# Fitting a helical minibinder to a bacterial antitoxin

This site on a bacterial antitoxin poses a mixed chemical problem. Aromatic and aliphatic patches lie among threonines and many charged residues, so a binder has to cover nonpolar surface without stranding polar groups. The variants below came from a 67-residue minibinder with an N-terminal loop and two helices. Every structure and binding outcome here was computed, not measured.

Target sequence: MLRREYKLFKSVENRNALTVLYNREDYKIITTFMITEVTDFYLDVREALESVISGSMEEYAFDGNLLGIEIGKEITEVYFQFEEEILGGPCFIPTNELYKLVLEWKEMEDKMHRGEDIFPVILED

Starting binder: MRRNKFDEENADVETLKKMLKNRKGLLERIEAVIEQSDEEDPVELAKLLKIVLQKLLKRLEKKLAAQ

In silico complex, binder last:
């Protein structure tokens, strides 16, 4: 049972930015992945995950700004490209779970950008 | 064993320039969090990411200058 809490914090020029808190310690790197990679590369990340889930690719690797993923059919490795001894990881997460979380992140990000006054949002299952 | 999927040594100039632009944009956002956010945990994470990102940018700029 995965609990996700979507919250706003101040960022560029007092504009809100999105973060998510998971009830798993090993998922802190997933939060960083959402903030640093999915925010900038949503379509690339979504298409990479979909290509493996659909069976079009057996595996796929994507490197973003700071993190990368190695996507397998069942399990995806999420890792920092550099300084992993300081920053932590890797996290091994079910590929379908990461896909659902990426889609959910984008949905919440879109709601934030539309100015919806719903935060914090807490979701389970 | 940890593998680095971005092959800096063999990437072409256009790929290196694109990564430089993306990482510079990320650095600007990280610096804004450090300057403007009053929440302690996001600021601490941002400071760590800034240190790593500055090292990556320096290395990437050096690589591009050698092209």
């Amino acid at each position: 049972m995965l609990r996700r809490e979507y919250k706003l914090f101040k960022s560029v020029e007092n504009r809100n930015a999105l973060t998510v808190l998971y009830n798993r310690e090993d998922y802190k790197i997933i939060t960083t992945f959402m903030i640093t990679e999915v925010t900038d590369f949503y379509l690339d990340v979504r298409e990479a995950l979909e290509s493996v889930i659909s069976g079009s690719m057996e595996e796929y690797a994507f490197d973003g700004n700071l993190l990368g993923i190695e996507i397998g059919k069942e399990i995806t490795e999420v890792y920092f490209q550099f300084e992993e001894e300081i920053l932590g990881g890797p996290c091994f997460i079910p590929t379908n779970e990461l896909y659902k979380l990426v889609l959910e992140w984008k949905e919440m990000e879109d709601k934030m950008h539309r100015g919806e006054d719903i935060f914090p949002v807490i979701l389970e299952d | 064993m940890r593998r680095n999927k971005f092959d800096e040594e063999n990437a072409d100039v256009e790929t290196l320039k694109k990564m430089l632009k993306n990482r510079k944009g990320l650095l600007e956002r990280i610096e804004a969090v450090i300057e403007q956010s009053d929440e302690e945990d996001p600021v601490e994470l941002a400071k760590l990411l800034k240190i790593v990102l500055q090292k990556l940018l320096k290395r990437l700029e050096k690589k591009l200058a050698a092209q």

Each design was made from the best one so far, the baseline, and compared with it. Mutations always refer to the binder.

## F6A and E39K

Binder Phe6, in the N-terminal loop, grazed target Asp63, while binder Glu39, between the helices, had no lasting partner. The predicted verdict was a probable wash, and the baseline stayed. Ala6 made no stable contact, and Lys39 sat near the target's likewise positive Lys7, so neither offered an obvious new attraction.

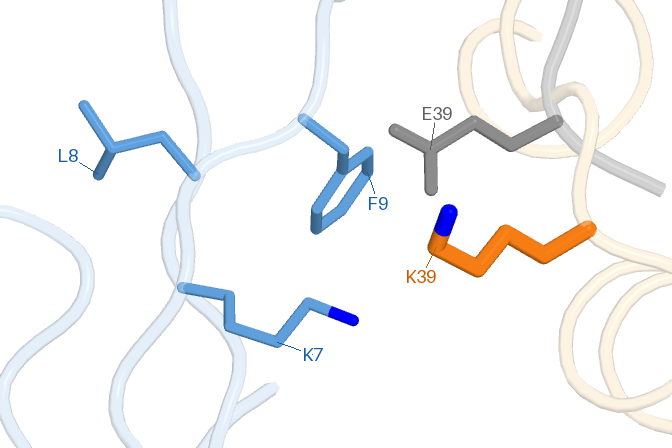
E39K beside target Lys7, Leu8 and Phe9, with the old side chain gray, the new one orange and target residues blue. In every panel, a dashed line is a polar contact in that particular model; the text counts only contacts that most of the models share.

## P42Y

Pro42, early in the binder's second helix, had no consistent contact with the target. The tyrosine variant was predicted to associate far more readily and became the baseline.

Tyr42 lay against target Leu21, Lys28 and Thr31 and hydrogen-bonded to Thr32. Its ring and hydroxyl probably suited a partly nonpolar, partly polar patch that proline could not reach. The pose also shifted, pairing the backbones of binder Met1 and target Ala61, so the gain may not have been entirely local.

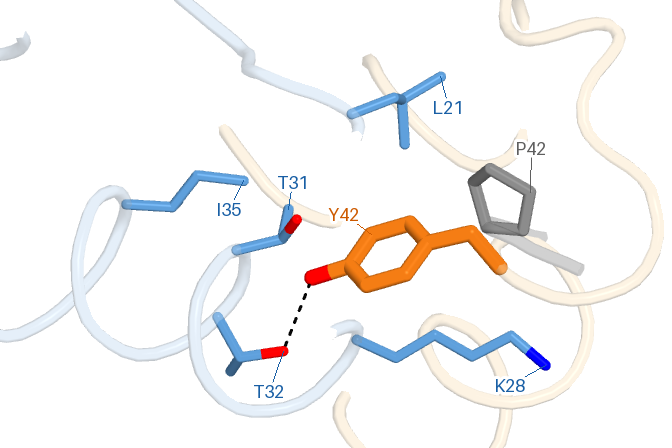
P42Y with target Leu21, Lys28, Thr31 and Thr32, the old binder superimposed on the new pose.

## N4H

Asn4, in the binder's N-terminal loop, rested against target Asp63. The N4H variant was expected to bind about as well as the baseline and was not kept. His4 only brushed Asp63 and binder Met1 lost its contacts, suggesting that these interactions counted for little.

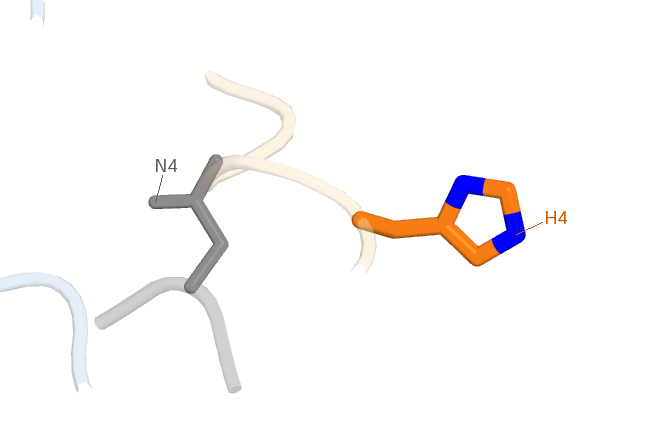
N4H, with the old binder overlaid on the new pose and no target residue near enough to draw.

## R3K and L49V

Binder Arg3 touched target Tyr60 and Phe62 and formed backbone hydrogen bonds with Ala61 and Asp63. Leu49, in the binder's second helix, met target Thr32, Phe80 and Leu87. With both mutations, the modelled binder gripped better, and this became the baseline.

Lys3 kept the backbone bonds and added a salt bridge to target Asp44, while Val49 retained only Phe80. Either the charge pair or the reduced bulk could have helped; this design alone could not separate them.

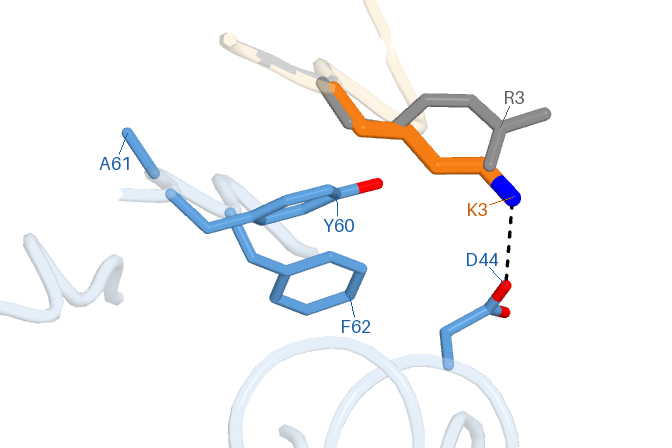
R3K among target Asp44, Tyr60, Ala61 and Phe62.

## K3G and F6V

Next came two mutations in the binder's loop, where Lys3 paired with target Asp44 and Phe6 now leaned on target Phe41 and Asn65. They left predicted binding essentially unchanged and were dropped.

Gly3 made a backbone hydrogen bond to target Tyr79 instead, and Val6 skimmed target Asp63 and Gly64. The loop seemed able to rearrange at little cost.

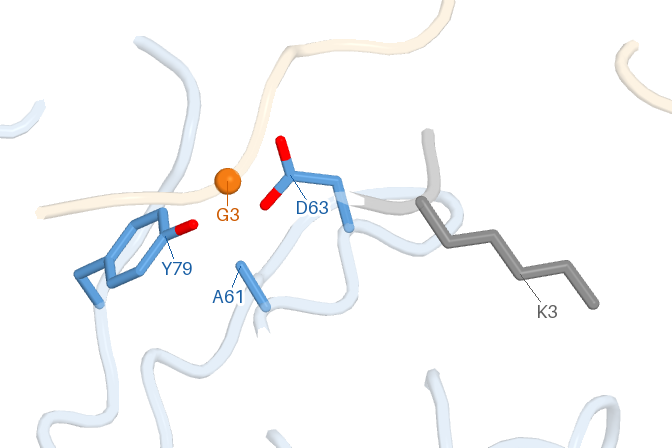
K3G with target Ala61, Asp63 and Tyr79, the old binder superimposed on the new pose.

## V33M and Q36M

Val33 and Gln36, in the binder's first helix, both contacted target Phe9, and Gln36 hydrogen-bonded to the backbone of target Lys10. The prediction was a large impairment, so the baseline held.

Met33 reached target Phe9 and Ile35, but Met36 hardly met Phe9 or Lys10. Losing the amide's hydrogen bond and crowding the interface at position 33 were both plausible causes, though neither was isolated.

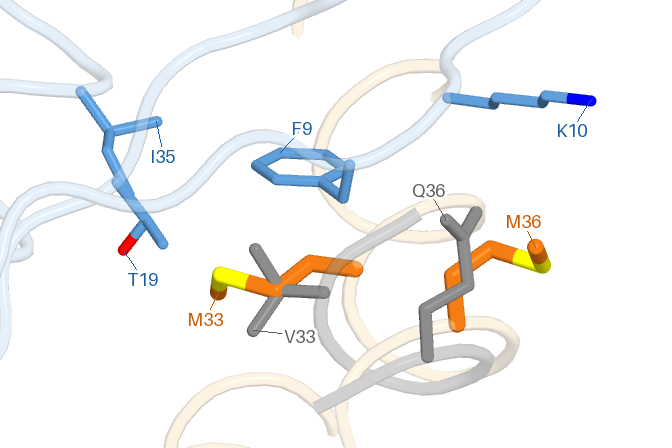
V33M and Q36M near target Phe9, Lys10, Thr19 and Ile35.

## K5M

Lys5, in the binder's loop, lay along target Phe41 and Phe62, with a salt bridge to Asp44 and a backbone bond to Asp63. The variant was computed to associate about as readily as the baseline and was set aside. Met5 preserved the packing and backbone bond and added target Gly64, suggesting that the charge was dispensable.

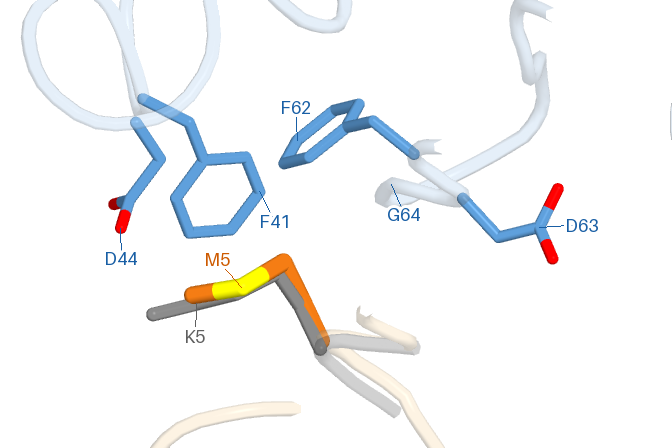
K5M with target Phe41, Asp44, Phe62, Asp63 and Gly64.

## S37L and D38Y

Between the binder's helices, Ser37 touched target Phe9 and Asp38 formed a salt bridge with target Lys7. The double mutant was predicted to bind less avidly and was discarded.

Leu37 moved to target Thr19, Tyr38 found no stable partner, and binder Tyr42 lost its hydrogen bond to target Thr32. The added bulk apparently did not repay the lost polar interactions, although the blame could not be divided between the mutations.

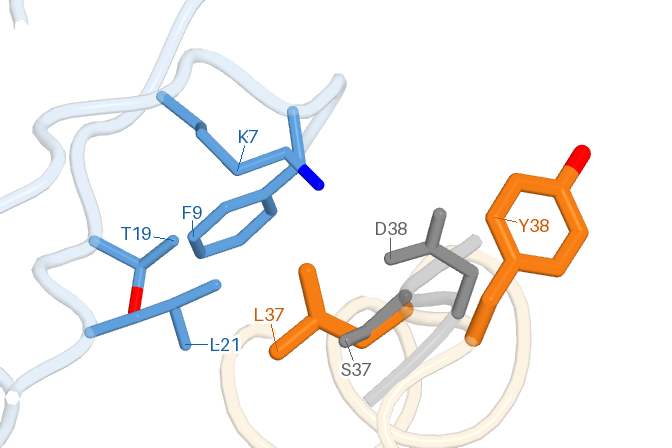
S37L and D38Y beside target Lys7, Phe9, Thr19 and Leu21.

## Q54E

Gln54, in the binder's second helix, did not engage the target. With Q54E, the modelled grip was about the same, and the baseline stayed. Glu54 also lacked a partner, which probably explains why its charge mattered little.

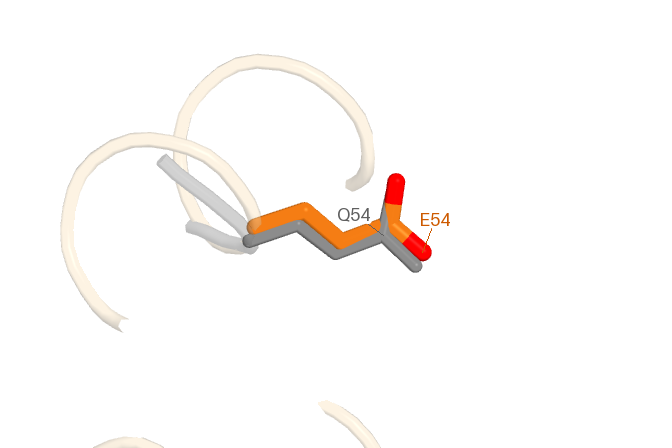
Q54E, with no target residue close enough to show.

## K3Y

Back at binder position 3, tyrosine replaced the lysine that contacted target Asp44 and Tyr60. It made no real difference to predicted binding and was not retained. Tyr3 nestled against target Tyr60 and Phe62 with the backbone bonds intact, perhaps trading a salt bridge for aromatic packing.

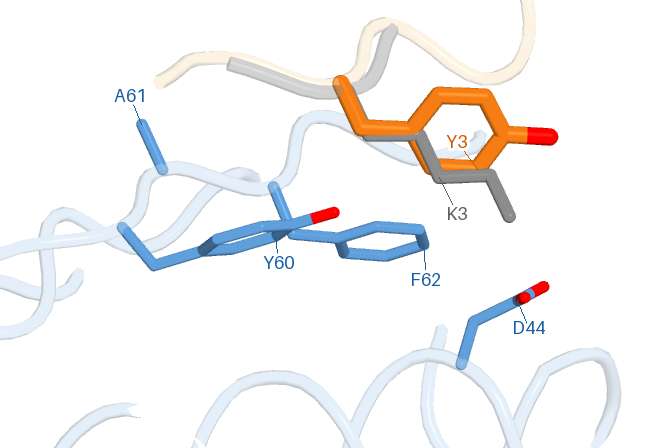
K3Y alongside target Asp44, Tyr60, Ala61 and Phe62.

## Q36E

Binder Gln36, which touched target Phe9 and bonded to the Lys10 backbone, was now changed alone. The computed result was a probable impairment, so glutamine stayed.

Glu36 still met Phe9 but lost the hydrogen bond. Glutamine's amide can donate to a backbone carbonyl, whereas neither a carboxylate nor the earlier methionine can, so a missing donor would fit both results.

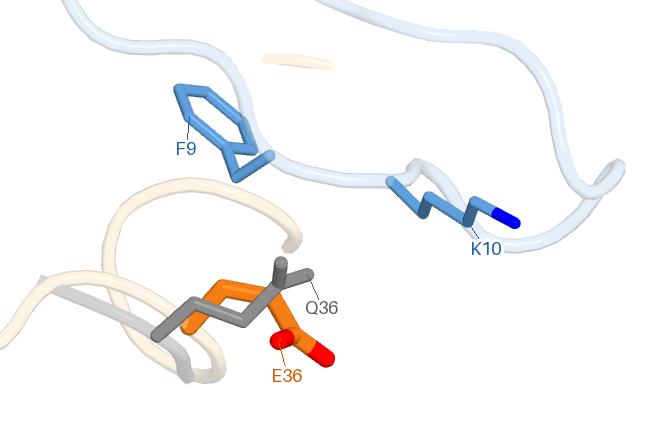
Q36E next to target Phe9 and Lys10.

## K5I

Isoleucine replaced binder Lys5, which contacted target Phe41, Asp44, Phe62 and Asp63. This variant was expected to associate about as readily as the baseline, which remained in place. Like methionine, Ile5 gave up the salt bridge but kept both aromatic neighbours and the backbone bond, which apparently sufficed.

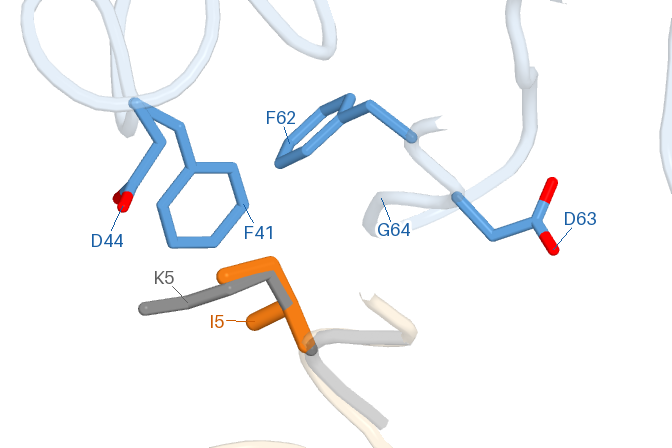
K5I among target Phe41, Asp44, Phe62, Asp63 and Gly64.

## K3R

This mutation returned binder Lys3, the partner of target Asp44, to arginine. The variant was predicted to bind about as well as the baseline, and lysine was kept. Arg3 made the same contacts, salt bridge included. Since Val49 was still present, this pointed to L49V as the likelier source of the earlier joint gain.

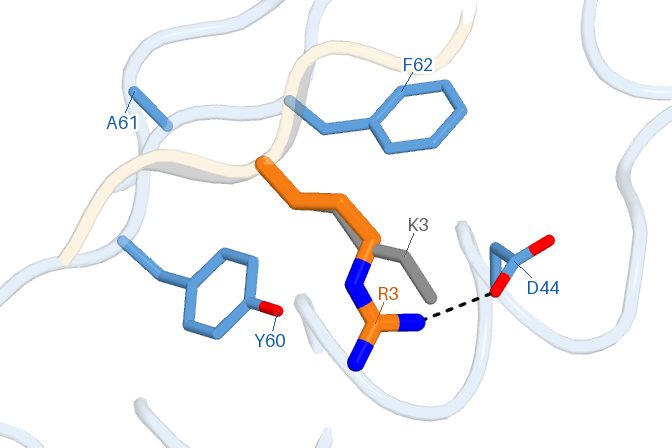
K3R near target Asp44, Tyr60, Ala61 and Phe62.

## L26A

Leu26, in the binder's first helix, pressed against target Thr36 and Asn65. With L26A, the binder gripped better in the prediction and became the baseline.

Ala26 touched only Thr36. The binder's N-terminus also rearranged: Met1 let go, while Arg2 met target Tyr79 and formed salt bridges with target Glu77 and Glu84. A methyl group may fit this polar spot more easily than leucine, though the distant salt bridges could also have contributed.

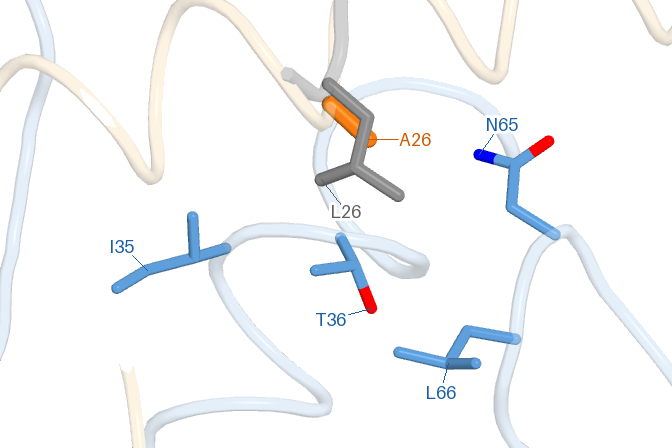
L26A with target Ile35, Thr36, Asn65 and Leu66.

## V49Y

Binder Val49 by now sat among target Thr32, Leu66 and Phe80. Swapping in tyrosine left predicted binding about level, so valine stayed. Tyr49 added a hydrogen bond to Thr32 and reached target Leu87. The contacts do not explain why this brought no gain.

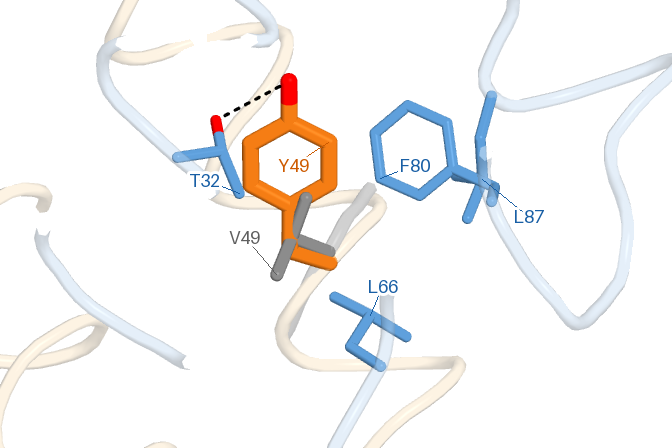
V49Y amid target Thr32, Leu66, Phe80 and Leu87.

## V49A

The same binder valine, against target Thr32, Leu66 and Phe80, was trimmed to alanine. The computed verdict was a probable wash, and the baseline stood. Ala49 only grazed target Leu66 and Leu87, but binder Leu45 and Val52 picked up target Phe80 and Leu66, respectively, possibly compensating.

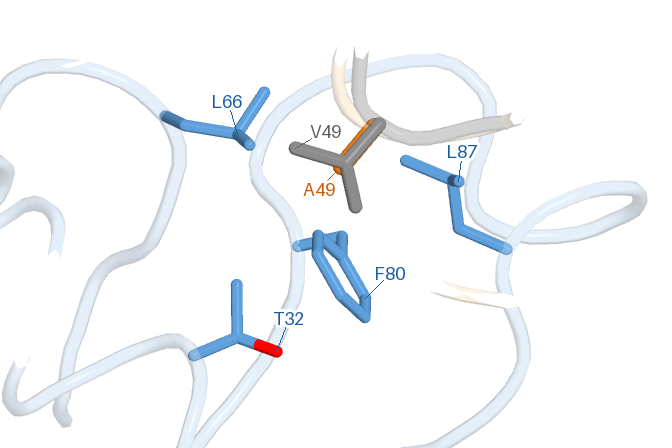
V49A beside target Thr32, Leu66, Phe80 and Leu87.

## The resulting binder and what the target wants

The best design carried R3K, L26A, P42Y and L49V. It ranked far above the start in predicted binding, with a confidently modelled interface.

Final sequence: MRKNKFDEENADVETLKKMLKNRKGALERIEAVIEQSDEEDYVELAKLVKIVLQKLLKRLEKKLAAQ

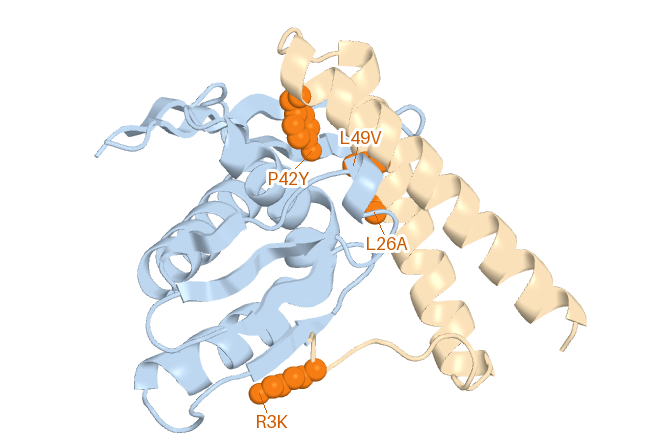
The final complex, with the target pale blue, the binder pale orange and side chains that differ from the start as orange spheres.

The predictions most clearly favored tyrosine at binder position 42, covering target Leu21, Lys28 and Thr31 and bonding to Thr32. They also favored glutamine at 36, apparently as a donor to the target backbone, and alanine over leucine at 26. At binder position 49, valine seemed preferable to leucine, but alanine and tyrosine did about as well as valine, so no simple size rule applied. The binder's N-terminal loop accepted varied side chains, and an acid at 54 made little difference.

The region to treat cautiously faced target Lys7, Phe9 and Lys10. There the predictions favored keeping binder Val33, Gln36, Ser37 and Asp38, although only Gln36 was tested alone. They argued against an acid at 36, and against replacing this stretch's compact or polar side chains with bulkier hydrophobic ones.